The binder covered a patch of strands and neighbouring loops on the (S)-ureidoglycine aminohydrolase cupin domain-containing protein from Hyphomicrobiales, a surface that mixed charged and nonpolar side chains.

Target sequence: MTGIVRIDTSPLDRVADPIDPAKVLAGAPVTGTRPATEDDARGFYTGVWESAPGTWSVDYAEDELCVILVGRLRLTSEAGHAEEFSAGQSFVIPRGFRGTWETIEPVRKIYAILTA

Starting minibinder, 75 residues: QSRFIRIRKLVRKIKKRLEKKGNFPGKVSDEELRKLIKEFLEEKLGKGEITEVEEEMIFQLIKSEYKSGKGFFLP

Structure prediction before any mutation:
């Protein structure tokens, strides 16, 4: 074992986890996740996530790197500043970000989350 | 989000208990597996701390991960 963790970026078998209904603003979004790194001691988590179309409110308590492999999404801040991202683009959602996530076209992304 | 991370931690802890006791999906019925998951959650968190929807999601995640072979030692 080299300690290196491969991230399997292939399509997920199951994309059916609901978003908290109290946070859903549009559509009936469902998500799925294939975890890769789950380091509770260091607060470091990586994997692949998919989302069906829909819009929900978000309130990030952790920093998250997003690398978009497939699809299109829009993040809108509380101040109304909106940015769209699609396949090939990457961004960081800093802890403290509040706003909305909209999956416009089904998304698959690599994520890295730092909780510490 | 933080709730997702907490659910993932629960899934991993439940899988470890299942592996230690030999109660893998396919060796016990789905009904027995749901009972074992519920007992774990009530023991660890107390009654009413997790919803039936969340409990079902945990059950489905555990079954899916055993089917795919991810995140556990194979029986």

All structures and outcomes here were computed, and none was confirmed by experiment. Each candidate was built from the best design so far, called the reference, and compared with it.

The binder with I5L was predicted to bind about as avidly as the reference. In the binder's first helix, Ile5 rested against the target's Tyr45. Leucine kept that contact and also reached Glu62 and Ile113, but the extra reach brought no evident benefit, and the edit was not kept.

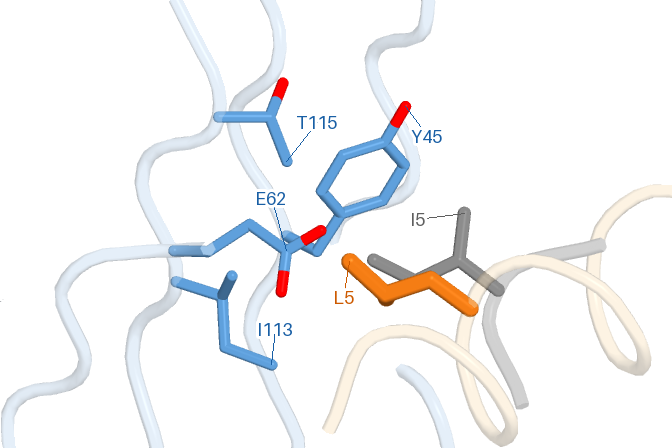
I5L beside the target's Tyr45, Glu62, Ile113 and Thr115, with the old side chain in gray, the new one in orange and target residues in blue. In every panel, a dashed line is a polar contact in that particular model; the text counts only contacts that most of the models share.

For R12K, modelled binding held steady, so the reference stood. Arg12, further along the same helix, formed salt bridges with the target's Glu38 and Asp40. Lysine kept the bridge to Asp40, lay against Glu38 and hydrogen-bonded to its backbone. Either positive side chain apparently suited this acidic pair.

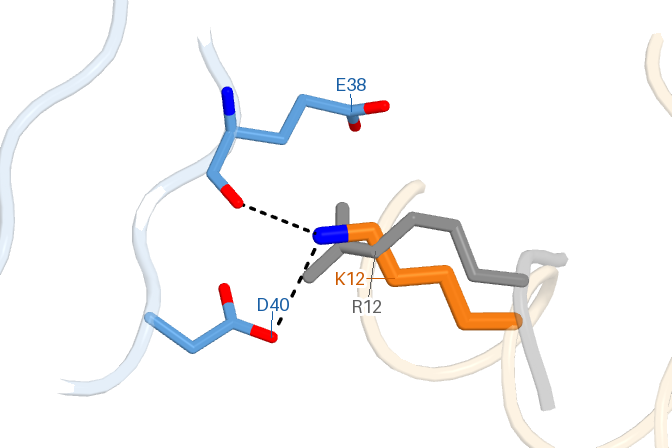
R12K with the target's Glu38 and Asp40.

With I5V and G46P together, predicted affinity stayed about where it was, and neither edit was adopted. Valine shortened the side chain facing the target's Tyr45, while proline replaced a loop glycine that had no stable target contact. The candidate's pose was too uncertain to show whether valine still reached the ring.

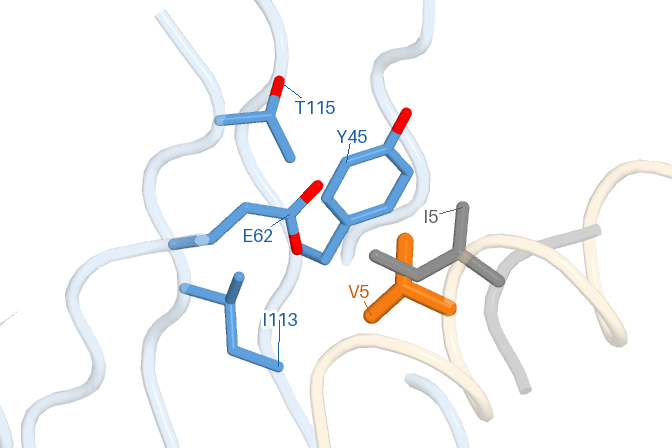
I5V near the target's Tyr45, Glu62, Ile113 and Thr115.

In the R12N variant, computed recognition of the target was poorer than in the reference. No reliable pose emerged, but asparagine is short and neutral, so it could not have replaced arginine's salt bridges to the target's Glu38 and Asp40.

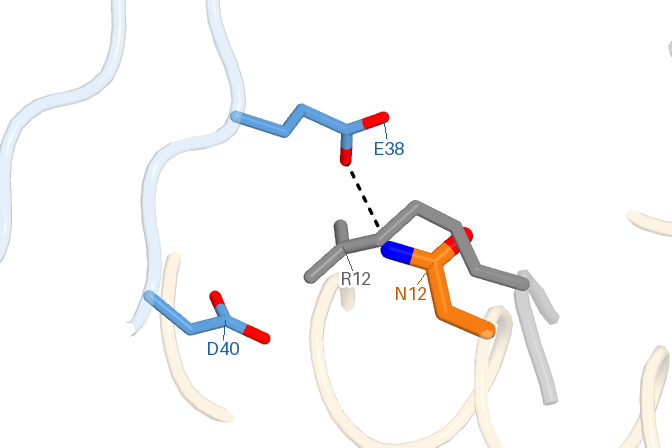
R12N near the target's Glu38 and Asp40.

Making R8K and K70F together was expected to compromise binding. The binder's Arg8 had lain against the target's Pro35 and paired with Glu38, while Lys70, in a loop, sat near the like-charged Arg34 of the target. Lysine might have been a poor substitute for arginine's broad charged tip, but with two edits and an uncertain pose, the loss could not be assigned to either.

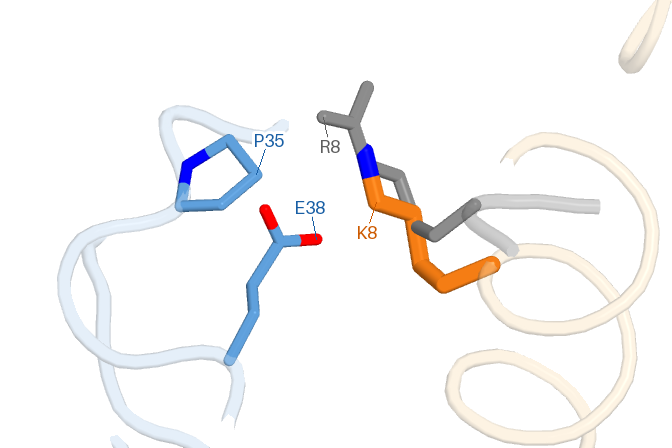
R8K near the target's Pro35 and Glu38.

In predicted binding, K9R left the binder on par with the reference and was set aside. Lys9 of the first helix leaned on the target's Asp40. Arginine preserved the positive charge, which may explain the tolerance, although its own contacts could not be placed reliably.

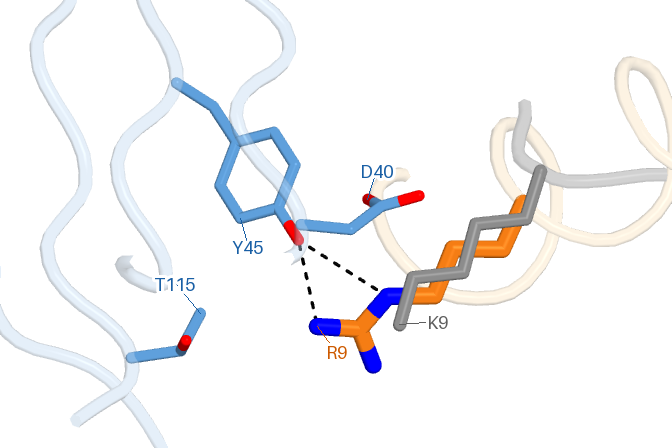
K9R near the target's Asp40, Tyr45 and Thr115.

The binder with Q1N was expected to bind about as avidly as the reference, which remained unchanged. The terminal Gln1 only grazed the target's Val58, Tyr60 and Glu62, and asparagine likewise brushed Glu62, Glu64 and Ile113. The binder's neighbouring Ser2 lost its hydrogen bond to Glu62 without an apparent penalty.

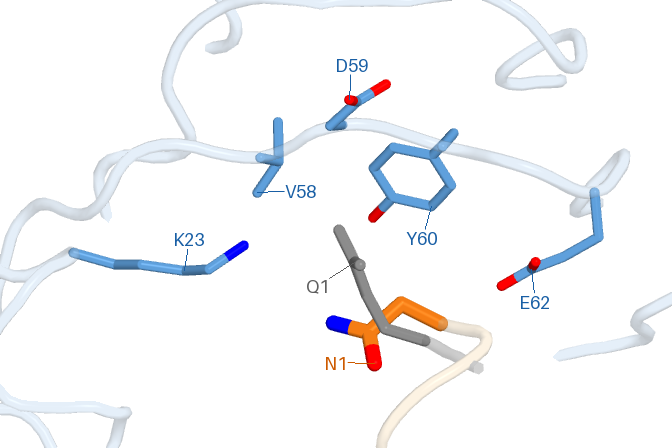
Q1N with the target's Lys23, Val58, Asp59, Tyr60 and Glu62.

For R3K combined with R8A, modelled binding deteriorated. The binder's Arg3 had made only glancing contact with the target's Asp20, and lysine conserved its charge. Alanine at position 8, however, removed the group that paired with Glu38 and most of the chain that covered Pro35. That made R8A the likelier cause, though it was not tested alone and the pose was unresolved.

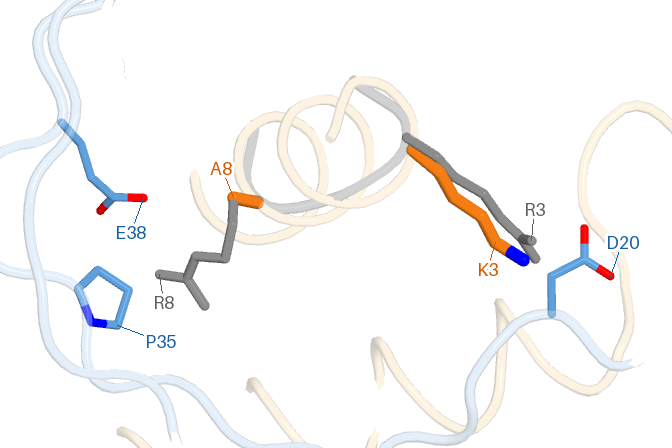
R8A and R3K, with the variant laid onto the earlier design's pose, near the target's Asp20, Pro35 and Glu38.

With R12Q, predicted affinity fell. Glutamine is longer than asparagine and can also form hydrogen bonds, but it too lacks a charge to offer the target's Glu38 and Asp40. There was no trustworthy pose, yet the contrast with lysine suggested that polarity alone was insufficient here.

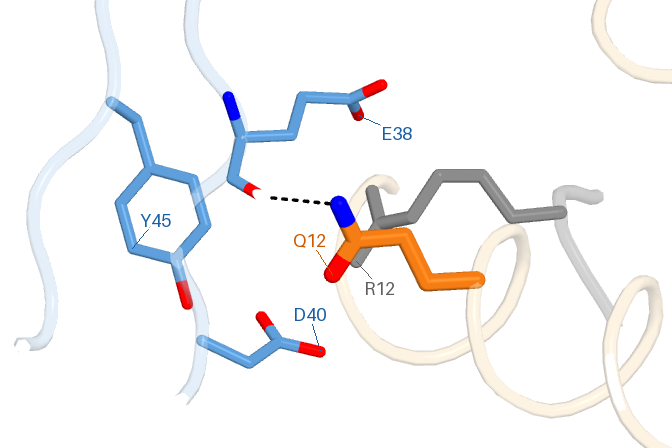
R12Q near the target's Glu38, Asp40 and Tyr45.

In the variant carrying F4I and Q60K, computed recognition roughly equalled that of the reference, and the pair was dropped. Isoleucine rested on the target's Thr33 as Phe4 had, suggesting that this contact did not require a ring. In the binder's third helix, Gln60 had skimmed the target's Arg14, whereas lysine, sharing that residue's charge, found no lasting contact.

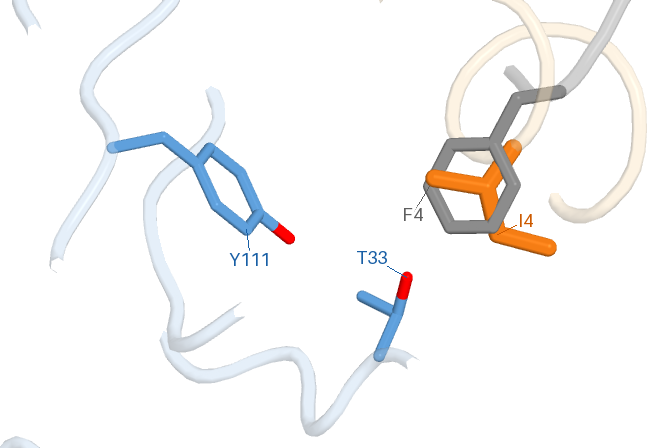
F4I with the target's Thr33 and Tyr111.

Making Q1E and L61Q together was predicted to improve binding greatly, and this candidate became the reference. Glu1 only brushed the target's Ala61 and Glu62. In the third helix, Leu61 had grazed the target's Arg14 and Asp17, and glutamine stayed lightly in touch with Asp17, plausibly a better neighbour for an amide than for a hydrocarbon.

Nearby, the binder's Val53 settled on Pro18 and its Gln60 on Arg14. Both contacts had also appeared with R12K without any gain, so they did not readily explain the result, and neither edit could be credited alone.

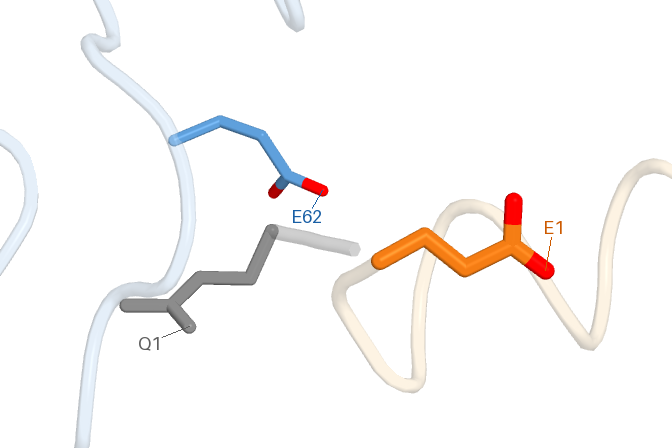
Q1E beside the target's Glu62, with the old binder laid onto the new pose.

In modelled binding, R3Q made the binder superior to the reference and was carried forward. The binder's Arg3 now lay close to the target's Lys23, and neutral glutamine made no persistent target contact, so the benefit probably came from relieving repulsion. The binder's Gln60 also shifted its packing from Arg14 to Ala16 and Asp17, while its Lys63 came near the like-charged Arg14.

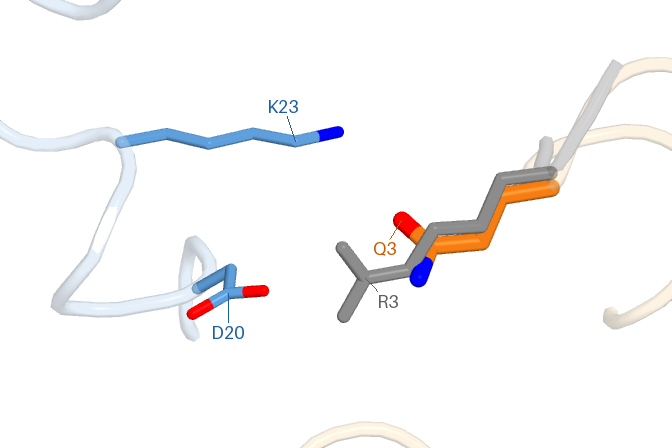
R3Q near the target's Asp20 and Lys23.

The binder with R12H was predicted to bind far less avidly than the reference. Histidine still touched the target's Glu38 and hydrogen-bonded to Asp40, but both salt bridges disappeared. The pose shifted, and despite some new contacts, the binder's Glu56 left Pro18 and its Gln60 lost both a hydrogen bond to Arg14 and contact with Ala16. Histidine is mostly uncharged at neutral pH, so this again pointed to a need for positive charge at position 12.

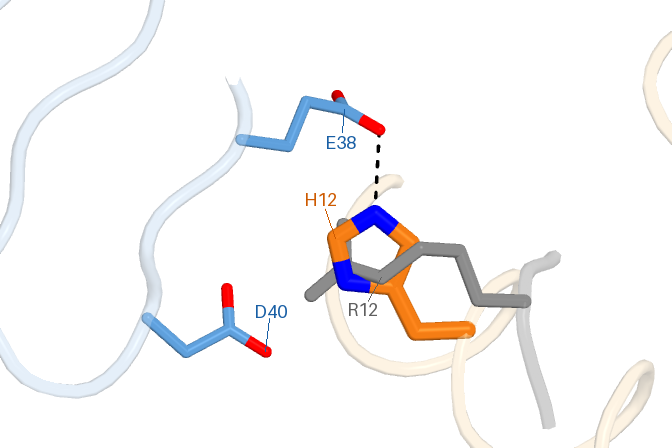
R12H with the target's Glu38 and Asp40.

For Q60D, computed binding deteriorated. The binder's Gln60 had hydrogen-bonded to the target's Arg14 while lying against Ala16 and Asp17. Aspartate kept that packing and formed a salt bridge with Arg14, but it also put a negative charge beside Asp17, and the binder's Val53 lost contact with Pro18. These costs seemingly outweighed the new bridge.

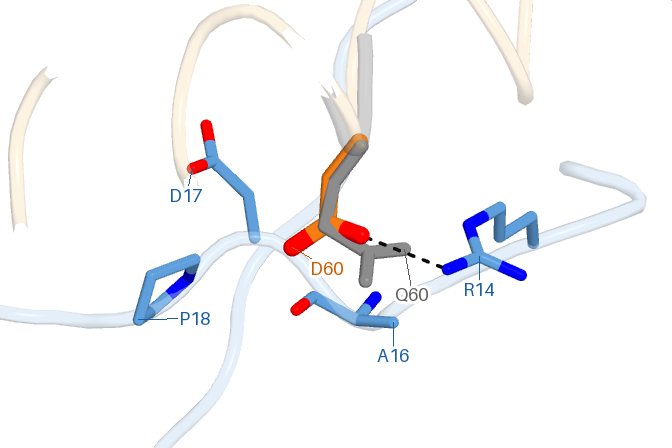
Q60D with the target's Arg14, Ala16, Asp17 and Pro18.

With F72Y, predicted affinity rose, and the candidate became the reference. The edit added a hydroxyl in a loop near the binder's C terminus, where neither ring held a steady contact with the target. The binder's Lys67 no longer sat near the target's Arg14, which may have eased repulsion, but direct contacts did not explain the gain.

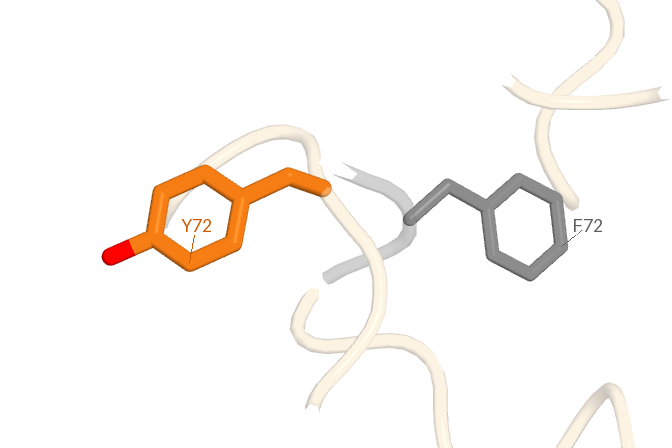
F72Y, with no target residue close enough to be drawn.

In the S64E variant, modelled recognition was far poorer than in the reference. The small Ser64, in the third helix, had fitted against the target's Arg14. Glutamate might have paired with that arginine, but instead ended up near the target's Asp13. The binder's Glu56 and Met57 also came off Pro18, and Gln60 off Ala16, suggesting that the added charge and bulk unsettled the helix's fit.

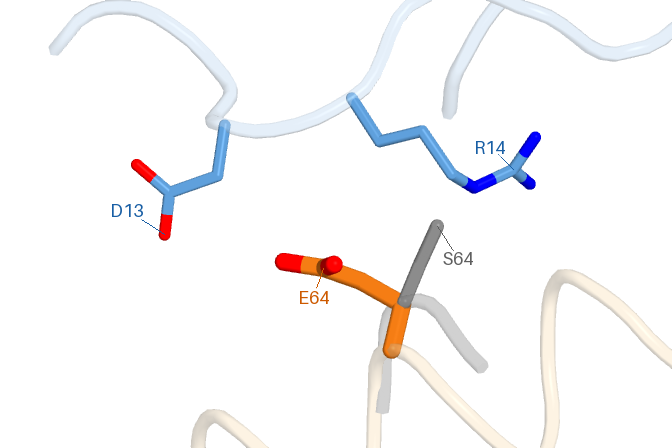
S64E with the target's Asp13 and Arg14.

The best design overall carried Q1E, R3Q, L61Q and F72Y. It was predicted to bind far better than the starting binder, with a confidently modelled interface.

Final sequence: ESQFIRIRKLVRKIKKRLEKKGNFPGKVSDEELRKLIKEFLEEKLGKGEITEVEEEMIFQQIKSEYKSGKGYFLP

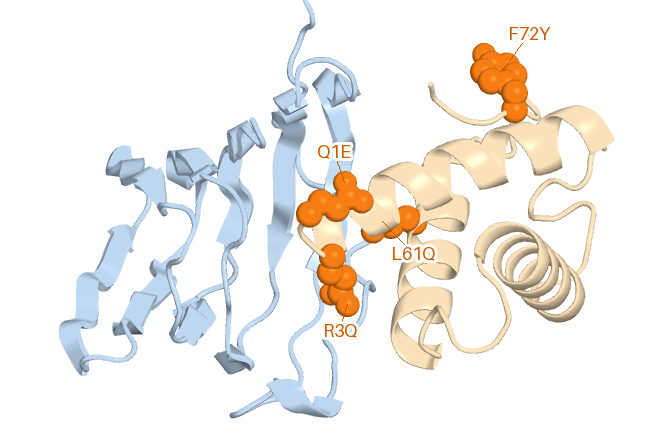
The whole final complex, with the target in pale blue, the binder in pale orange and the side chains that differ from the start as orange spheres.

The predictions favored a positively charged first helix facing the target's Glu38 and Asp40. The clearest preference was for arginine or lysine at binder position 12, and Arg8 appeared worth keeping, although it was only changed alongside other edits. Position 9 accepted either basic residue. Nonpolar side chains at positions 4 and 5 covered the target's Thr33, Tyr111, Ile113 and Tyr45, with some latitude in shape, while the binder's Ser2 hydrogen-bonded to Glu62.

On the third helix, the favored design placed Val53, Glu56 and Met57 over the target's Pro18, followed by neutral polar residues. Its Gln60 hydrogen-bonded to Arg14, Gln61 hydrogen-bonded to Asp17, and Ser64 fitted against Arg14. The predictions argued against a neutral residue at position 12, arginine at position 3 beside the target's Lys23, and acidic residues at positions 60 and 64, where the target's Arg14 was flanked by Asp13 and Asp17.